# Designing a minibinder for an archaeal UPF0200 protein

The target is UPF0200 protein ENU80_02065 from a Candidatus Bathyarchaeota archaeon.

Target sequence: MINMENKKLIAIVGMPGSGKSLVSKAAINLNLPVYSCGDVIREEAIKKGLSLTHENLSKIMIEIREKNGAAAVVKKLIPKIMMDNKEVAVVEGVRSRAEVEELKKHFKNVKILAIHASPKVRFERLKMRSREDDPKTYEEFSSRDEKELKLGIGEVIALADKMIINEDLIENFFLKALNILKEIKENE

Starting binder sequence: MKKPAFNEEALSEIERLLDAGKENAAIKLVTEILESSASRGTPAQRRILKSLFSRIASKFDDFD

All structures and binding changes here are computed predictions, not laboratory measurements.

## Step 1: Lys28→Ser, Ser54→Glu and Phe60→Leu

In the starting binder, Lys28 grazes target Asn29, Phe60 grazes target Arg131, and Ser54 has no steady partner. With these three substitutions, predicted binding improves, and the variant becomes the template, the design that later steps build on.

Leu60, in the binder's tail, settles against target Ser21, Leu22 and Lys25 and makes a backbone hydrogen bond to Arg131. Ser28 and Glu54 gain nothing, so leucine's fit is the likeliest explanation, though it is not tested alone.

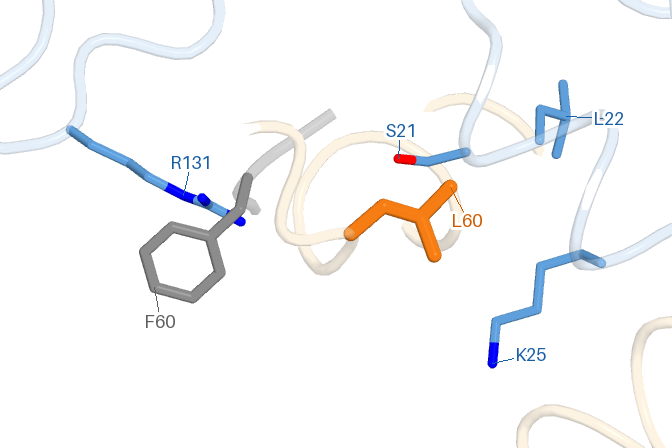
Phe60→Leu with the old binder laid onto the new pose, showing the old side chain in gray, the new in orange, and target Ser21, Leu22, Lys25 and Arg131 in blue. These views use one predicted model apiece and draw its polar contacts as dashes; the text follows the consensus of the predictions, so the two can differ.

## Step 2: Asp64→Tyr

The binder's last residue, Asp64, hydrogen-bonds with target Lys20, Ser36, Gly38 and Arg95, but sits near the similarly charged Glu92. The predicted call on Asp64→Tyr is that it does little to binding, so the template stays.

Tyr64 hydrogen-bonds to target His54 and lies against Leu57 and Met61, while binder Phe63 loses target Ile41 and Leu57. The gains and losses may simply cancel.

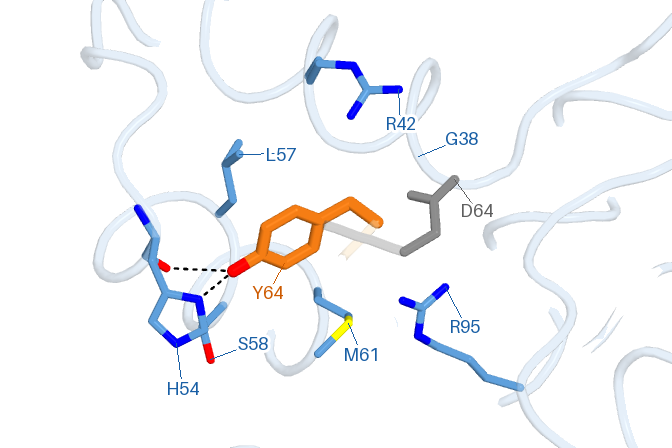
Asp64→Tyr near target Gly38, His54, Leu57, Met61 and Arg95.

## Step 3: Lys50→Arg and Asp62→Pro

Here two charged binder residues are examined. Lys50, on helix 3, brushes target Ile170, while Asp62 in the tail hydrogen-bonds to target Gly17 and forms a salt bridge with Arg129. Predicted binding is enhanced by the two substitutions, and both join the template.

Arg50 rests on target Leu169 and pairs with Glu171, and Pro62 nestles against target Leu126 and Arg129. Arginine's reach may help, as may proline's stiffening of the tail.

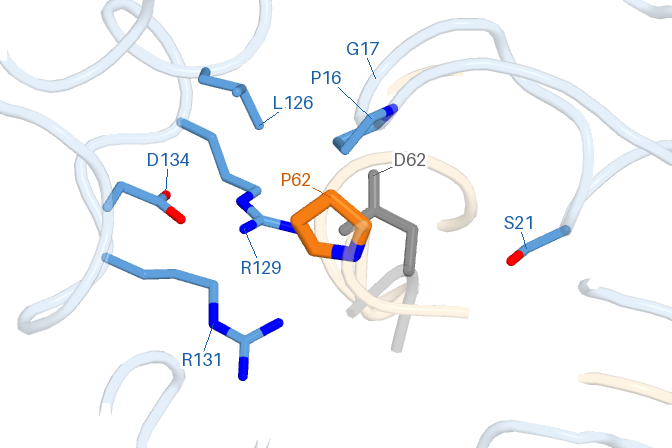
Asp62→Pro near target Pro16, Gly17, Leu126 and Arg129.

## Step 4: Asn24→Glu and Glu35→Phe

On binder helix 2, Asn24 hydrogen-bonds to target Lys25, and Glu35 forms a salt bridge with target Lys182. Relative to the template, these substitutions make the predicted interaction weaker, and they are dropped.

Glu24 gains a salt bridge to target Lys25, while Phe35 exchanges the charge pair for target Leu30, Leu175 and Leu178. That nonpolar contact may not repay the lost bridge, although either substitution could be responsible.

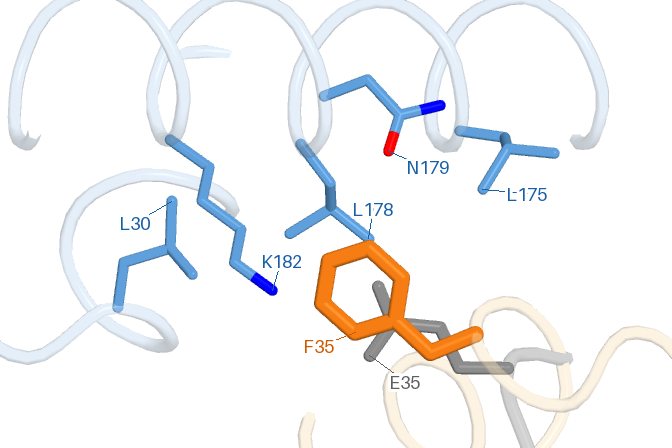
Glu35→Phe near target Leu30, Leu175, Leu178 and Lys182.

## Step 5: Ile27→Asp

Ile27, on binder helix 2, lies against target Lys25 and Phe174. With Ile27→Asp, predicted binding weakens sharply, so isoleucine stays.

Asp27 forms a salt bridge with target Lys25 but no longer reaches Phe174. This site appears to need a nonpolar side chain: stripping water from a carboxylate can cost more than a salt bridge returns.

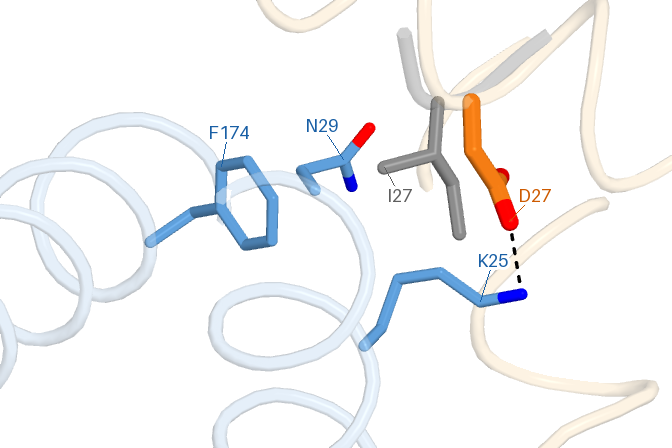
Ile27→Asp near target Lys25, Asn29 and Phe174.

## Step 6: Ile27→Phe, Leu34→Tyr and Leu60→Val

Binder Ile27 touches target Lys25 and Phe174, Leu34 touches target Glu171 and Leu175, and Leu60 covers target Ser21, Leu22 and Lys25. The predicted call on this trio is greatly reduced binding, and none is kept.

Both aromatic rings touch more target residues than their predecessors, but the shorter Val60 lets go of target Leu22 and Lys25. Extra bulk on the helix may disturb the fit while valine underfills its site.

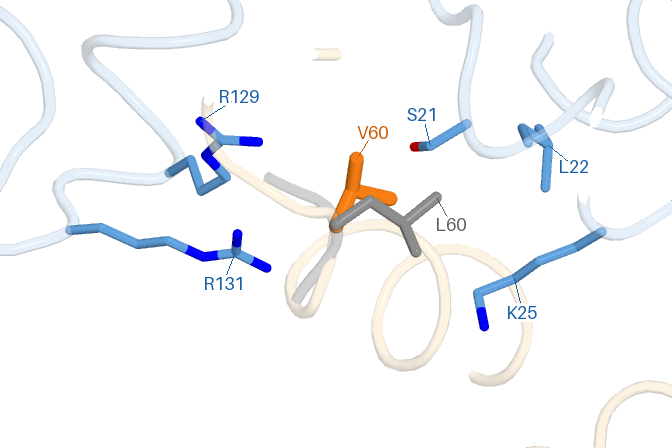
Leu60→Val near target Ser21, Leu22, Lys25 and Arg129.

## Step 7: Leu34→Tyr and Phe63→Met

Here binder Leu34, beside target Glu171 and Leu175, changes along with Phe63, which sits among target Gly38, Ile41, Leu57 and Met61. Predicted binding is greatly diminished, and the template stands.

Tyr34 keeps the same partners, whereas Met63 retains only Leu57 from that target patch, and neighboring tail residues lose contacts too. A flexible methionine may be a poor stand-in for a broad ring, though Tyr34, also present in step 6, could share the blame.

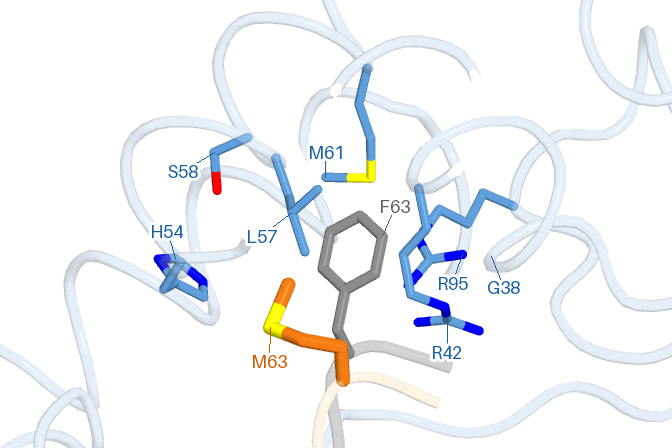
Phe63→Met near target Gly38, Leu57, Met61 and Arg95.

## Step 8: Arg50→Trp and Leu60→Phe

Binder Arg50 engages target Leu169 and Glu171, and Leu60 rests on target Ser21, Leu22 and Lys25. Relative to the template, the two aromatic substitutions make the predicted interaction far weaker, and both are discarded.

The variant cannot be placed reliably on the target, so its contacts offer no explanation. Tryptophan cannot make arginine's salt bridge, which is one plausible cost.

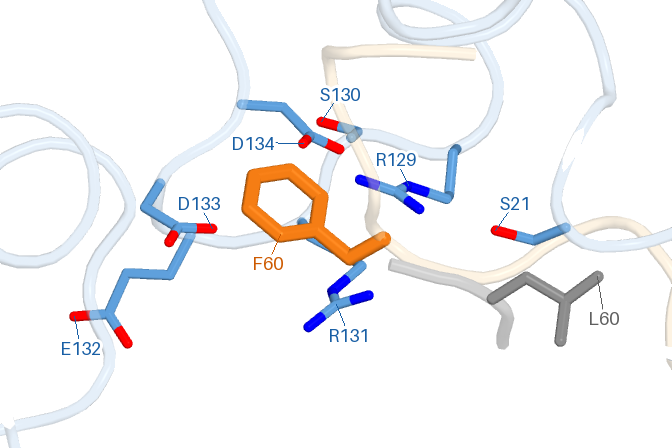
Leu60→Phe with the variant laid onto the earlier design's pose, near target Ser21, Arg129 and Arg131.

## Step 9: Thr31→Leu, Ala57→Val and Asp64→Asn

Binder Thr31 touches target Asn29 and Leu178, Ala57 grazes target Ile170, and Asp64 bonds with target Ser36 and Arg42. With these substitutions, predicted binding weakens sharply, leaving the template unchanged.

No dependable binding arrangement emerges. Crowding at positions 31 and 57 and the lost charge at 64 are possible causes, but remain guesses.

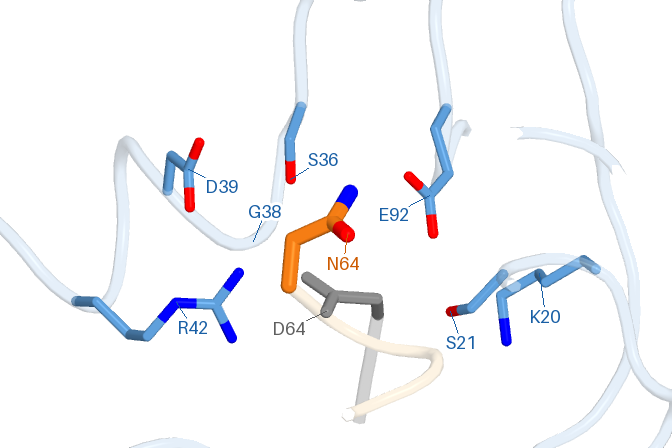
Asp64→Asn with the variant laid onto the earlier design's pose, near target Ser36, Asp39, Arg42 and Glu92.

## Step 10: Phe53→Leu

Phe53, on binder helix 3, contacts target Leu22, Ile170, Glu171 and Phe174. The predicted call on Phe53→Leu is enhanced binding, and it enters the template.

Leu53 keeps only target Ile170 and Glu171 in this structure, but helix 2 gains contacts: binder Glu23, Ile27 and Val30 meet target Lys25, Asn29 and Phe174, respectively. The smaller side chain may let the neighboring helix seat better.

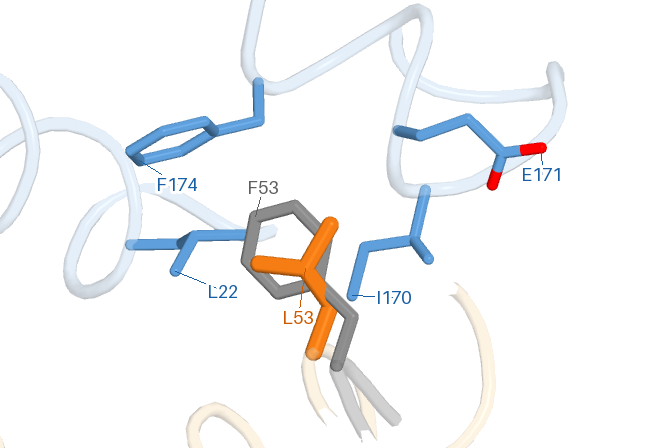
Phe53→Leu near target Leu22, Ile170, Glu171 and Phe174.

## Step 11: Arg50→Lys, Glu54→Ser and Leu60→Phe

Here three binder positions return to their starting residues. Arg50 spans target Leu169 through Glu171, Glu54 leans on target Ile170, and Leu60 covers target Ser21, Leu22 and Lys25. Predicted binding is diminished by the reversal, which is not kept.

Lys50 preserves the salt bridge to target Glu171 but touches less, Ser54 only skims target Ile170, and Phe60 shifts to target Gly17, Leu126 and Arg129. Together, these changes suggest that the template's packing matters beyond the charge pair.

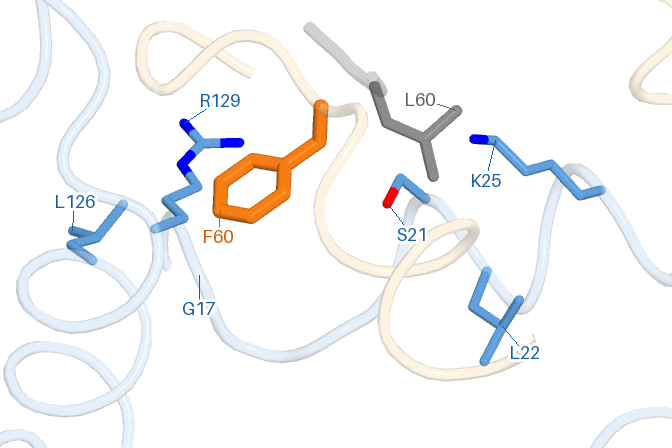
Leu60→Phe near target Gly17, Ser21, Leu22, Lys25, Leu126 and Arg129.

## Step 12: Lys3→Pro

Binder Lys3 lies in the N-terminal loop, with no lasting target contact. Relative to the template, Lys3→Pro makes the predicted interaction neither clearly stronger nor weaker, and it is set aside.

Pro3 finds no partner either, as expected for a position outside the interface.

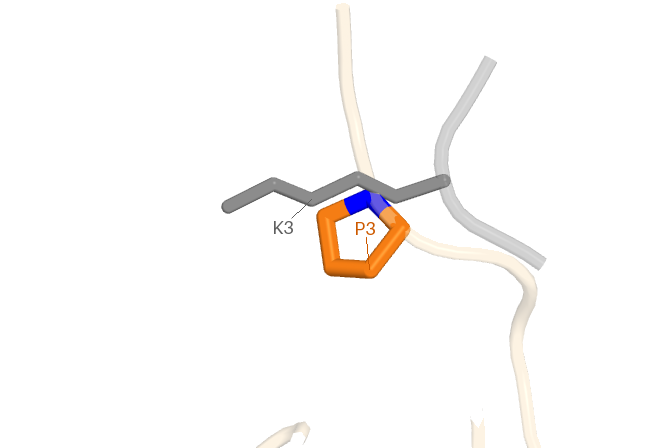
Lys3→Pro, with no target residue close enough to draw.

## Step 13: Ile27→Tyr and Asp64→Tyr

Binder Ile27 now touches target Lys25, Asn29 and Phe174, while Asp64 bonds with target Lys20, Ser36 and Arg42. With tyrosine at both positions, predicted binding weakens sharply, and neither is retained.

The modelled complex is too uncertain to interpret. Since Tyr64 is tolerated on an earlier template in step 2, suspicion falls mainly on the bulky ring at position 27.

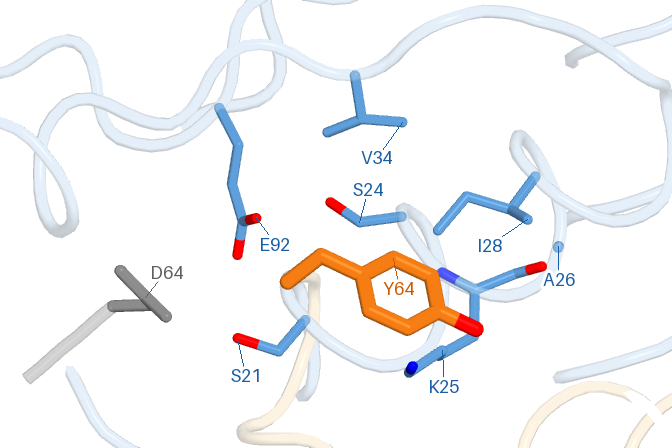
Asp64→Tyr with the variant laid onto the earlier design's pose, near target Ser21, Lys25, Ile28 and Glu92.

## Step 14: Glu23→Met and Arg46→Glu

Binder Glu23 forms a salt bridge with target Lys25, and Arg46 just reaches target Glu171. The predicted call on this pair is greatly reduced binding, so the template stays.

Neither new residue holds a steady contact. Removing an acid near a target lysine and adding one near a target glutamate may spoil the charge match, but the contacts alone do not explain so large a drop.

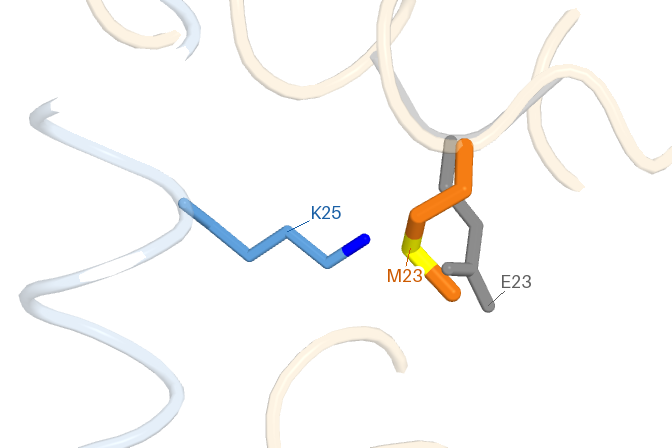
Glu23→Met near target Lys25.

## Step 15: Asn24→Asp and Thr31→Ala

Here binder Asn24, which now only brushes target Lys25 and Ile28, is examined alongside Thr31, which hydrogen-bonds to target Asn29 and touches Leu178. Predicted binding is enhanced by the substitutions, and both are carried forward.

Asp24 forms a salt bridge with target Lys25. Ala31 gives up target Asn29 but keeps Leu178, which binder Glu35 now touches too. Glu24 makes the same bridge in the weaker variant of step 4, so the bridge is no guarantee of a gain. A closer fit around the small alanine may contribute.

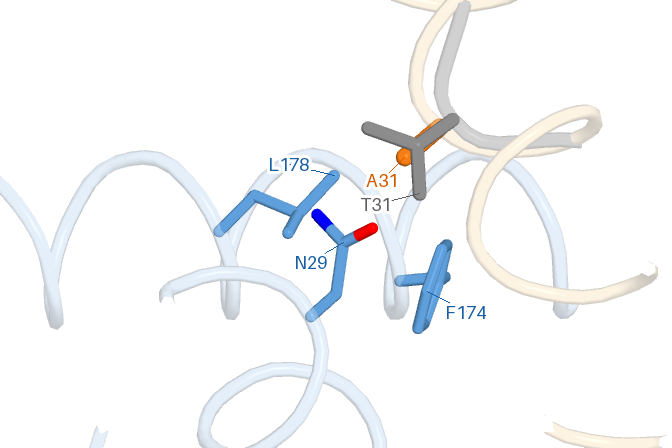
Thr31→Ala near target Asn29, Phe174 and Leu178.

## Step 16: Met1→Phe and Ser58→Leu

Binder Met1 has no steady partner, and Ser58 makes backbone hydrogen bonds to target Arg129 and Arg131. Relative to the template, these substitutions leave the predicted interaction about as strong, and they are not adopted.

Phe1 remains unengaged, while Leu58 leans on target Arg129 and keeps the bond to Arg131. Position 58 probably works mainly through its backbone.

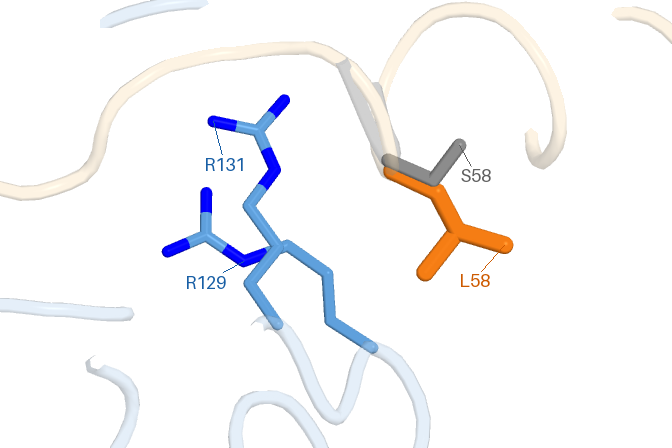
Ser58→Leu near target Arg129 and Arg131.

## What this target wants

The best design is the template from step 15, predicted to bind far better than the start and with a confidently modelled interface. It carries Asn24→Asp, Lys28→Ser, Thr31→Ala, Lys50→Arg, Phe53→Leu, Ser54→Glu, Phe60→Leu and Asp62→Pro.

Final binder sequence: MKKPAFNEEALSEIERLLDAGKEDAAISLVAEILESSASRGTPAQRRILRSLLERIASKLDPFD

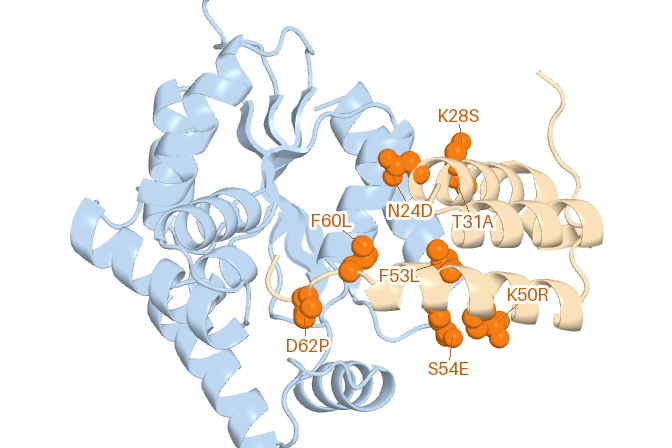
The whole final complex, with the target in pale blue, the binder in pale orange, and side chains that differ from the start as orange spheres.

On the binder's helices, the predictions favor compact nonpolar side chains facing the target surface around Ile170, Phe174 and Leu178. Ile27 and Leu53 have the clearest support, from single substitutions, and Val30, Ala31 and Leu34 complete the patch. Matching charges surround it, with binder Asp24, Glu35 and Arg50 pairing with target Lys25, Lys182 and Glu171, respectively.

In the tail, they favor Leu60 against target Ser21, Leu22 and Lys25, a rigid Pro62 against target Leu126 and Arg129, and an aromatic Phe63 among target Ile41, Leu57 and Met61. These preferences all come from combined substitutions. Binder positions 1, 3, 58 and 64 each tolerate at least one alternative.

The predictions argue most directly against aspartate at binder position 27. More tentatively, they disfavor aromatic rings at 27, 34, 35, 50 and 60, valine at 60, methionine at 63, added bulk at 31 and 57, and disturbing the charges at 23 and 46. On this target, a side chain that fits well is often predicted to do more than one that touches more residues.